Q: How does a binder grip a surface where acidic side chains sit among basic ones, leucines and exposed loop backbone? Any polar group it buries gives up water and needs a new partner. The target here is a DUF2442 domain-containing protein from Euhalothece natronophila, and the binder is a 63-residue minibinder.

Target: MVNNIKFISKENNKDTLLQKIEKARKNKKSQLERKAINAKYDPQNDQIIIQFVDGSEFRFNSQLGQGLQSATPEQLAEVEITPSGQGLHWESLDADLRIPDLLQGVYGNQKWMSELKRKKLI

Starting binder: MSREEFERLMRLGTRIYIEQKILSVRALRRALKAAGVKDPFPIIDEAVEEFGLPYYPPPDEPQ

Folding the sequences together gives this model.
Amino acid sequence: MVNNIKFISKENNKDTLLQKIEKARKNKKSQLERKAINAKYDPQNDQIIIQFVDGSEFRFNSQLGQGLQSATPEQLAEVEITPSGQGLHWESLDADLRIPDLLQGVYGNQKWMSELKRKKLI
Amino acid sequence: MSREEFERLMRLGTRIYIEQKILSVRALRRALKAAGVKDPFPIIDEAVEEFGLPYYPPPDEPQ
Repeated sequence: MVNNIKFISKENNKDTLLQKIEKARKNKKSQLERKAINAKYDPQNDQIIIQFVDGSEFRFNSQLGQGLQSATPEQLAEVEITPSGQGLHWESLDADLRIPDLLQGVYGNQKWMSELKRKKLI
Repeated sequence: MSREEFERLMRLGTRIYIEQKILSVRALRRALKAAGVKDPFPIIDEAVEEFGLPYYPPPDEPQ
């Protein structure tokens, strides 16, 4: 119930303006530092590549990402950046990875991360 | 998508969350698609940003 009220109030004048300002500050900071503009799959190296507006790139082995195991190269190539710019999505795999998490070396939930550590993949 | 349709779908998504205890982006996407939502991404992004919906499925969520 509180969540519905918050959504509705986002369209009111003054309260919505303050919320828009806070979101713009957060989004602008992300844009200036590490805004993702493109994502793709490199089949030769089996890597997901995220490209940022500042010209930097982040690459990780596809098999680190929770939900990407058993994927074909064609499925991995489907990667898209979500509308918010905060996520990667693979429609045919029903998988999502959060870009800020990836930049911190987090490729899935805690159980997944523990498995990666046990397998010495990270 | 119109503003009114977005708000209607957010209210629907919140009701589904309460009734089904949706605990991840994947679970919300599946519920929205089952309810006939063609493009669930704007709703999912709002749920993550405004309500802290977890990005990754918990261990007991079905594949």

A: That depends on which side chains meet. Each mutation here is made on the running best, the best design so far. All structures and outcomes are computed predictions, not measurements.

Q: Is methionine in place of the binder's Arg26 predicted to strengthen or weaken the complex?

A: It weakens it greatly. Arg26, in helix 2, rests against the target's Asp94, and methionine does too. Since the contact survives, the likely cost is the loss of positive charge beside an acidic residue.

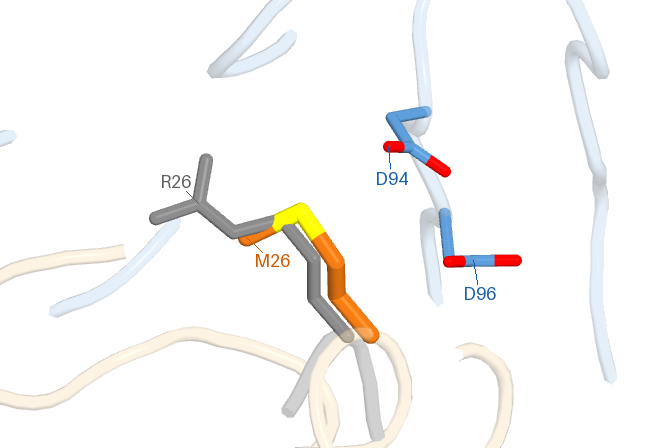
Methionine (orange) in place of Arg26 (gray), with the target's Asp94 and Asp96 (blue). In every panel, a dashed line is a polar contact in that particular model; the description keeps to bonds found in a majority of the models.

Q: Does asparagine in place of Tyr56 do anything to predicted binding?

A: Yes, it weakens it. This loop tyrosine touches the target's Leu97, Asp101, Gly108 and Asn109, and hydrogen-bonds to Asp101 and the Arg98 backbone. Asparagine keeps only Gly108 and Asn109, adding a hydrogen bond to the Gly108 backbone. The binder also shifts and picks up contacts elsewhere, so the decline is hard to assign to any one lost interaction.

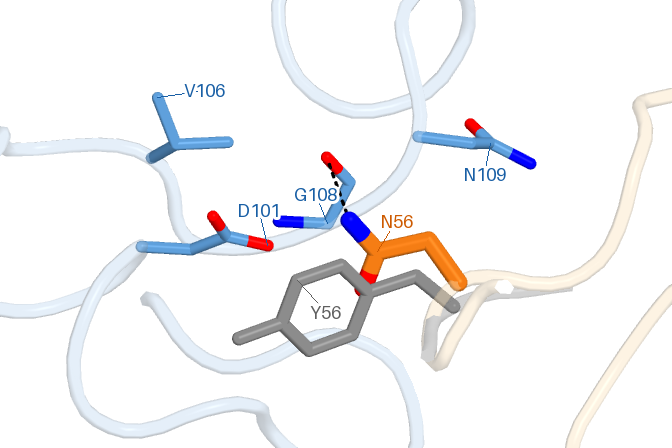
Asparagine in place of Tyr56, the old binder overlaid on the new pose, with the target's Asp101, Val106, Gly108 and Asn109.

Q: Is asparagine in place of Val25 predicted to improve on the running best?

A: No, it is a step backward. Val25, in helix 2, sits against the target's Asp96, which asparagine only grazes. The binder moves, and although new polar contacts form, its Arg29 and Asp45 lose hydrogen bonds to the target backbone at Asp94 and Ser84. Valine's compact, nonpolar shape may help seat the helix.

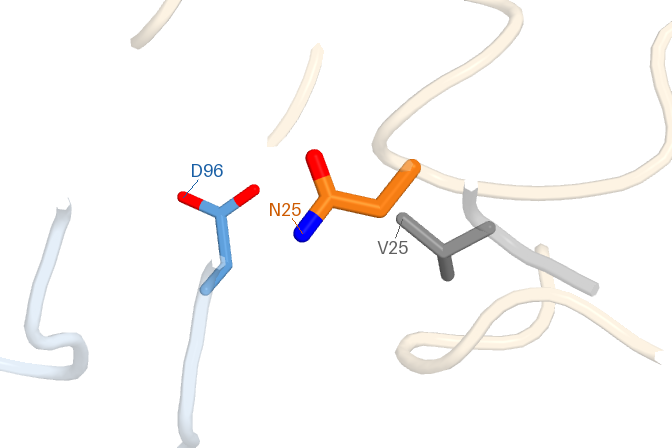
Asparagine in place of Val25, with the target's Asp96.

Q: True or false: isoleucine in place of Glu50 is expected to outperform the running best.

A: True, and this variant becomes the running best. Glu50, in helix 3, has no lasting partner, whereas isoleucine meets the target's Ile21. The pose adjusts, costing the binder's Arg29 its hydrogen bond to the target's Asp94 backbone and the binder's Tyr56 its packing against the target's Asp101. Shielding two hydrophobic side chains from water plausibly outweighs those losses.

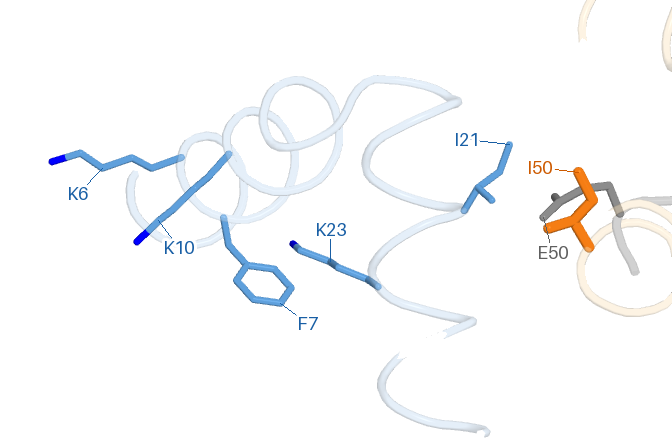
Isoleucine in place of Glu50, with the target's Lys6, Phe7, Lys10, Ile21 and Lys23.

Q: With alanine in place of Tyr56, is the binder predicted to become less sticky?

A: No, it is about equally sticky, so tyrosine stays. Alanine still touches the target's Gly108 and Asn109, but gives up Leu97 and the hydrogen bonds to Arg98 and Asp101. Despite its reach, tyrosine apparently brings little net benefit.

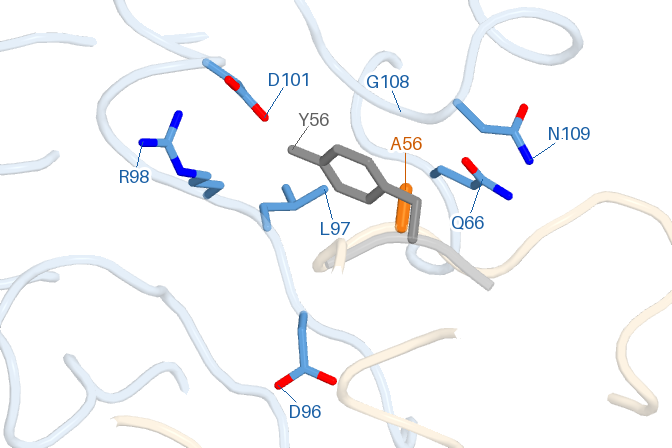
Alanine in place of Tyr56, with target residues including Leu97, Arg98, Asp101, Gly108 and Asn109.

Q: Does leucine in place of Phe41 strengthen or weaken the modelled complex?

A: It does neither, and Phe41 is kept. From helix 3, the ring lies against the target's Thr82, Pro83 and His89. Leucine retains the last two, while the binder's Arg29 regains its hydrogen bond to the target's Asp94 backbone. A smaller hydrophobic group seems adequate here.

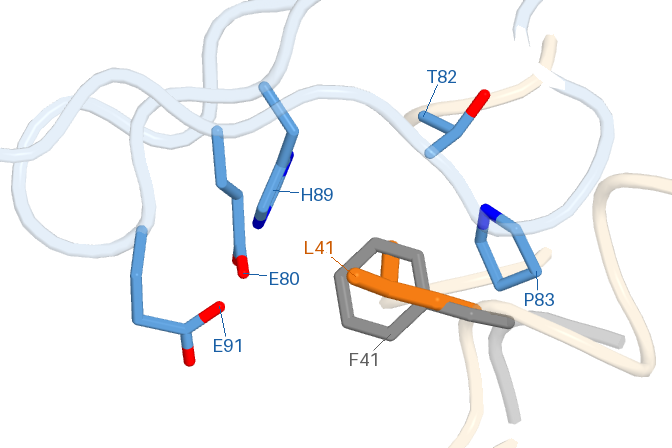
Leucine in place of Phe41, with target residues including Thr82, Pro83 and His89.

Q: Does asparagine in place of Lys21 affect computed binding at all?

A: Not really, and it is not carried forward. Neither side chain at this binder loop position makes steady contact with the target.

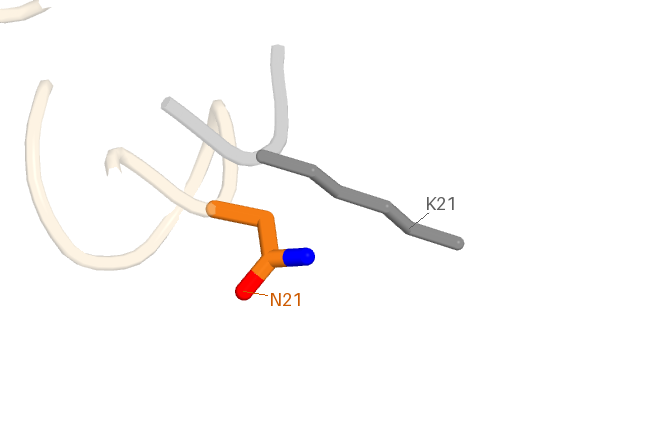
Asparagine in place of Lys21, with no target residue near enough to draw.

Q: Is tyrosine in place of Arg3 a predicted improvement?

A: No, it is roughly equal, so arginine remains. Arg3, in helix 1, forms a salt bridge with the target's Glu22, while tyrosine finds no stable partner. That bridge seems to be worth little, as is common when water competes for the charges.

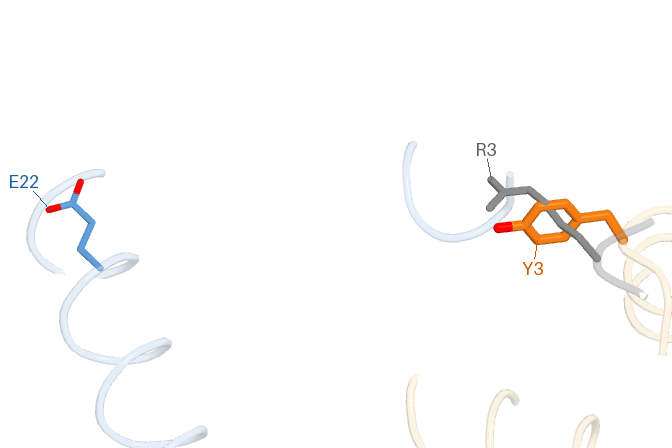
Tyrosine in place of Arg3, with the target's Glu22.

Q: True or false: with Ile50 now present, asparagine in place of Tyr56 is predicted to beat the running best.

A: False, it underperforms. Asparagine touches the target's Gly108 and Asn109 but loses Leu97 and tyrosine's hydrogen bonds. Alanine loses the same things harmlessly, so the contacts alone do not explain this. Perhaps the amide sheds water without adequate compensation.

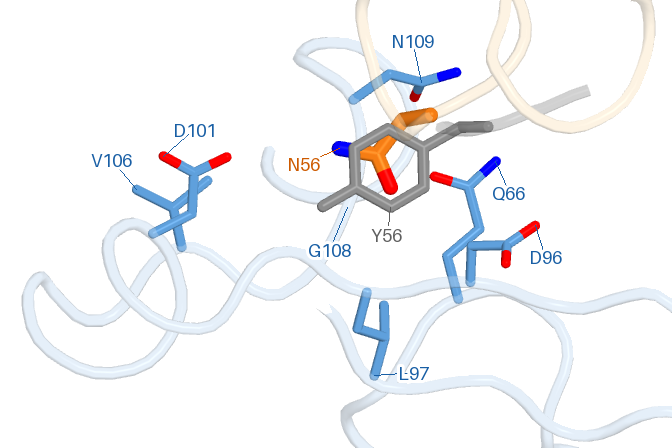
Asparagine in place of Tyr56, with target residues including Leu97, Asp101, Gly108 and Asn109.

Q: With threonine in place of Tyr56, does the modelled binder become less sticky?

A: No, it becomes stickier, and Thr56 joins Ile50 in the running best. Threonine gives up the target's Leu97, Arg98 and Asp101, nestles against Gln66 and Gly108, and hydrogen-bonds to the Asn109 backbone. The binder's Tyr55 also gains contact with the target's Gln86. A short side chain with a hydroxyl may fit this target loop particularly well.

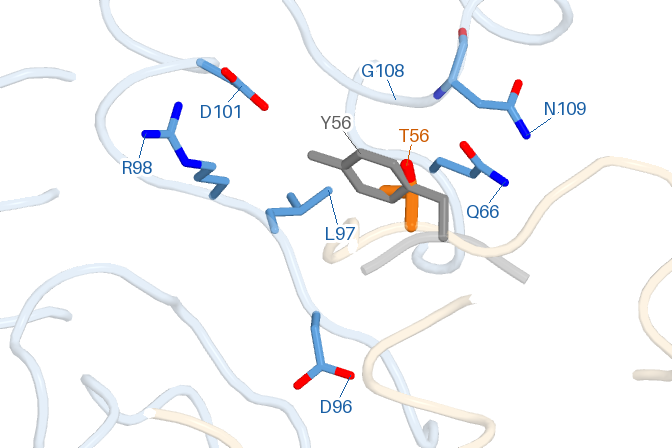
Threonine in place of Tyr56, with target residues including Gln66, Asp101, Gly108 and Asn109.

Q: Is isoleucine in place of Lys33 expected to strengthen or weaken the complex?

A: It weakens it sharply. Lys33, in helix 2, forms a salt bridge with the target's Glu91. Isoleucine, shorter and uncharged, makes no lasting contact, which suggests that this charge pair matters a great deal.

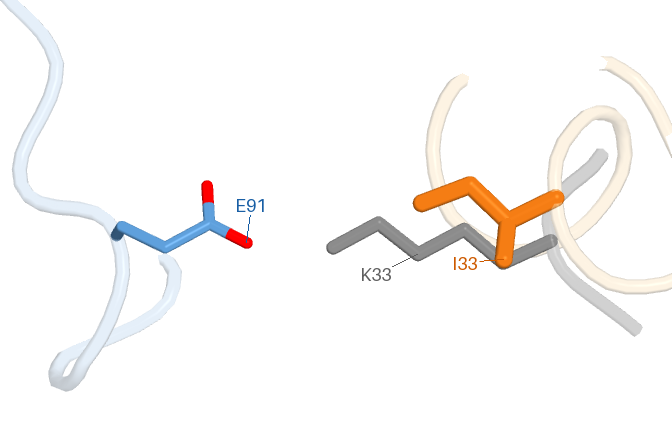
Isoleucine in place of Lys33, with the target's Glu91.

Q: Does glutamate in place of Thr56 do anything to predicted binding?

A: Yes, it weakens it greatly. Glutamate touches the target's Gly108 and Asn109, but loses the Gln66 contact and the hydrogen bond to the Asn109 backbone. It also brings a negative charge close to the target's Asp101, so repulsion probably adds to the cost.

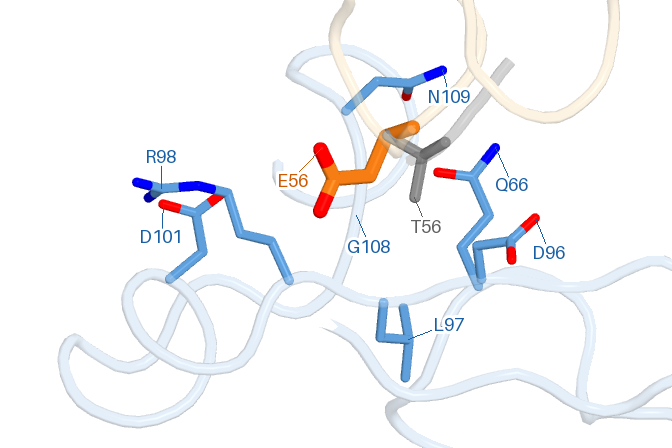
Glutamate in place of Thr56, with target residues including Gln66, Asp101, Gly108 and Asn109.

Q: Is histidine in place of Pro59 predicted to improve on the running best?

A: No, they are about level, and proline stays. Either loop residue leans on the target's Lys111, so this contact does not appear to require proline's rigid ring.

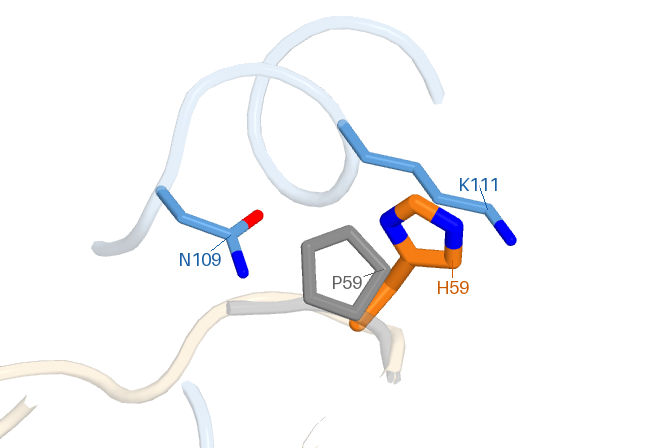
Histidine in place of Pro59, with the target's Asn109 and Lys111.

Q: True or false: glutamate in place of Asp45 outperforms the running best in computed binding.

A: False, the two tie, and aspartate is retained. Asp45, in helix 3, touches the target's Ser84 and hydrogen-bonds to its backbone. The longer glutamate keeps both interactions, reaches Thr82 and Pro83, and adds hydrogen bonds to Thr82 and Ser84. The cost of ordering a more flexible side chain may cancel those gains.

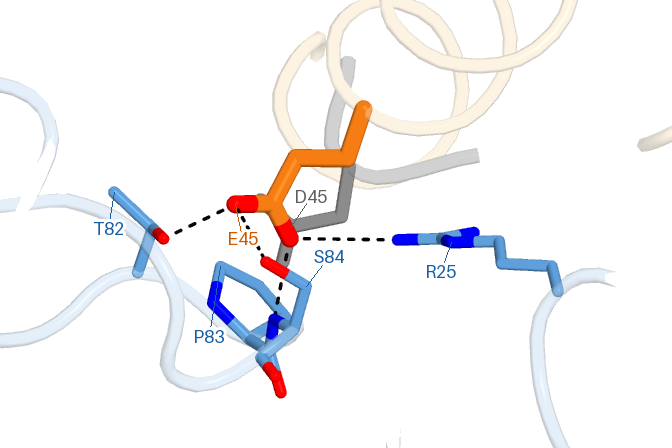
Glutamate in place of Asp45, with the target's Arg25, Thr82, Pro83 and Ser84.

Q: With histidine in place of Arg3, is the binder expected to lose stickiness?

A: No, it holds about as well, and the running best is unchanged. In this design Arg3 has no steady hold on the target, and histidine gains none.

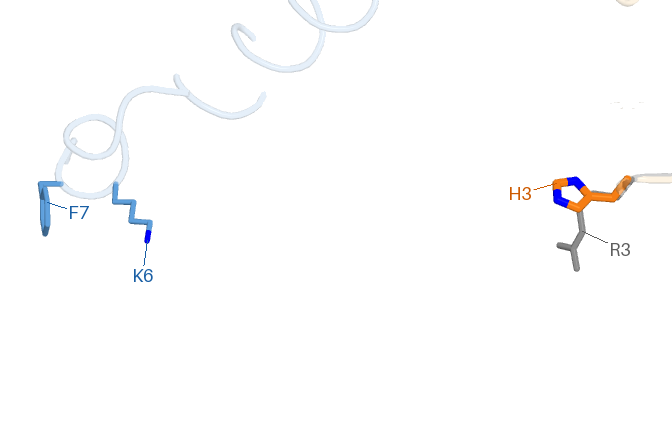
Histidine in place of Arg3, with the target's Lys6 and Phe7.

Q: Does histidine in place of Arg29 strengthen or weaken the predicted complex?

A: It weakens it severely. Arg29, in helix 2, lies against the target's His89 and forms salt bridges with both Asp94 and Asp96. The variant cannot be placed reliably on the target, so its contacts are unknown. Histidine is shorter and mostly neutral, and presumably cannot hold the two acids.

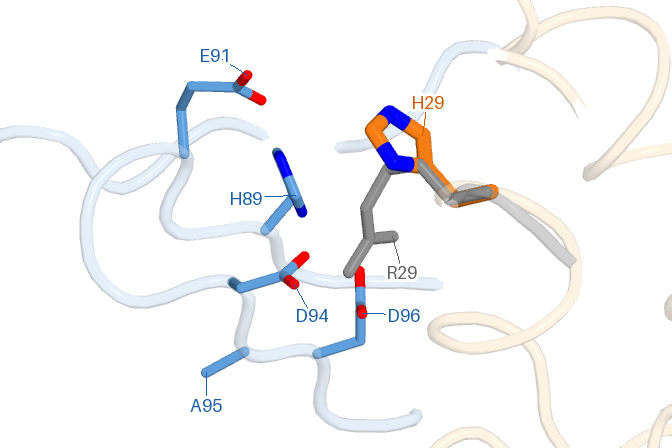
Histidine in place of Arg29, overlaid on the earlier design's pose, with target residues including His89, Asp94 and Asp96.

Q: Does phenylalanine in place of Leu28 change modelled binding at all?

A: Not really, so leucine stays. Although this position is in helix 2, neither residue engages the target steadily, and the extra bulk seems tolerated.

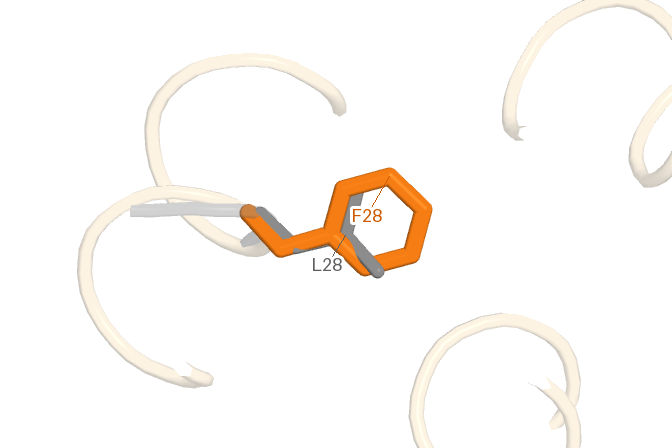
Phenylalanine in place of Leu28, with no target residue near enough to draw.

Q: Is asparagine in place of Asp45 predicted to be an improvement?

A: No, it is a large step backward. Aspartate hydrogen-bonds to the target's Ser84 backbone, whereas the variant's position is too uncertain to assign contacts. Asparagine keeps the size but drops the charge, and the tolerated glutamate keeps the charge on a longer side chain, so the carboxylate is probably what counts.

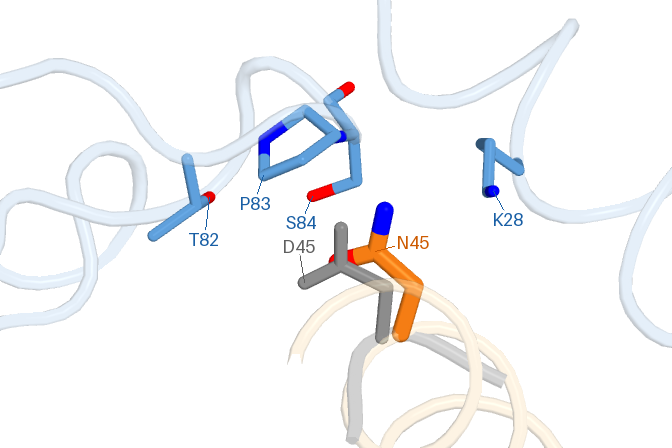
Asparagine in place of Asp45, overlaid on the earlier design's pose, with the target's Lys28, Thr82, Pro83 and Ser84.

Q: Which design comes out best overall?

A: The one with isoleucine in place of Glu50 and threonine in place of Tyr56. It is predicted to bind far better than the starting design, and its interface is modelled with confidence.

Final binder: MSREEFERLMRLGTRIYIEQKILSVRALRRALKAAGVKDPFPIIDEAVEIFGLPYTPPPDEPQ

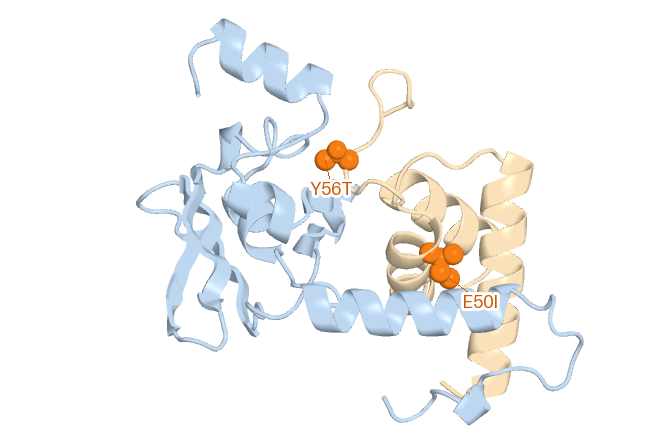
The whole final complex, with the target pale blue, the binder pale orange, and the Ile50 and Thr56 side chains as orange spheres.

Q: What does this target want from a binder?

A: The predictions favor long, positive side chains on helix 2, facing the target's Glu91, Asp94 and Asp96. The binder's Arg26, Arg29 and Lys33 appear to carry this part of the interface, with nonpolar Val25 alongside. Arg30 also pairs with the target's Asp94, though no variant tests it.

On helix 3, they favor a hydrophobic residue at 41, either phenylalanine or leucine, an acid at 45 for the target's Ser84 loop, and isoleucine at 50 against the target's Ile21. In the following loop, threonine is the best residue tried at 56, where it hydrogen-bonds to the target's Asn109 backbone. Its neighbors Tyr55 and Pro57 also contact the target but are untested. Binder positions 3, 21, 28 and 59 accept the mutations tried without gain.

The predictions argue against removing the charge at binder positions 26, 29, 33 or 45, putting asparagine at 25 or 56, and placing an acid at 56 beside the target's Asp101.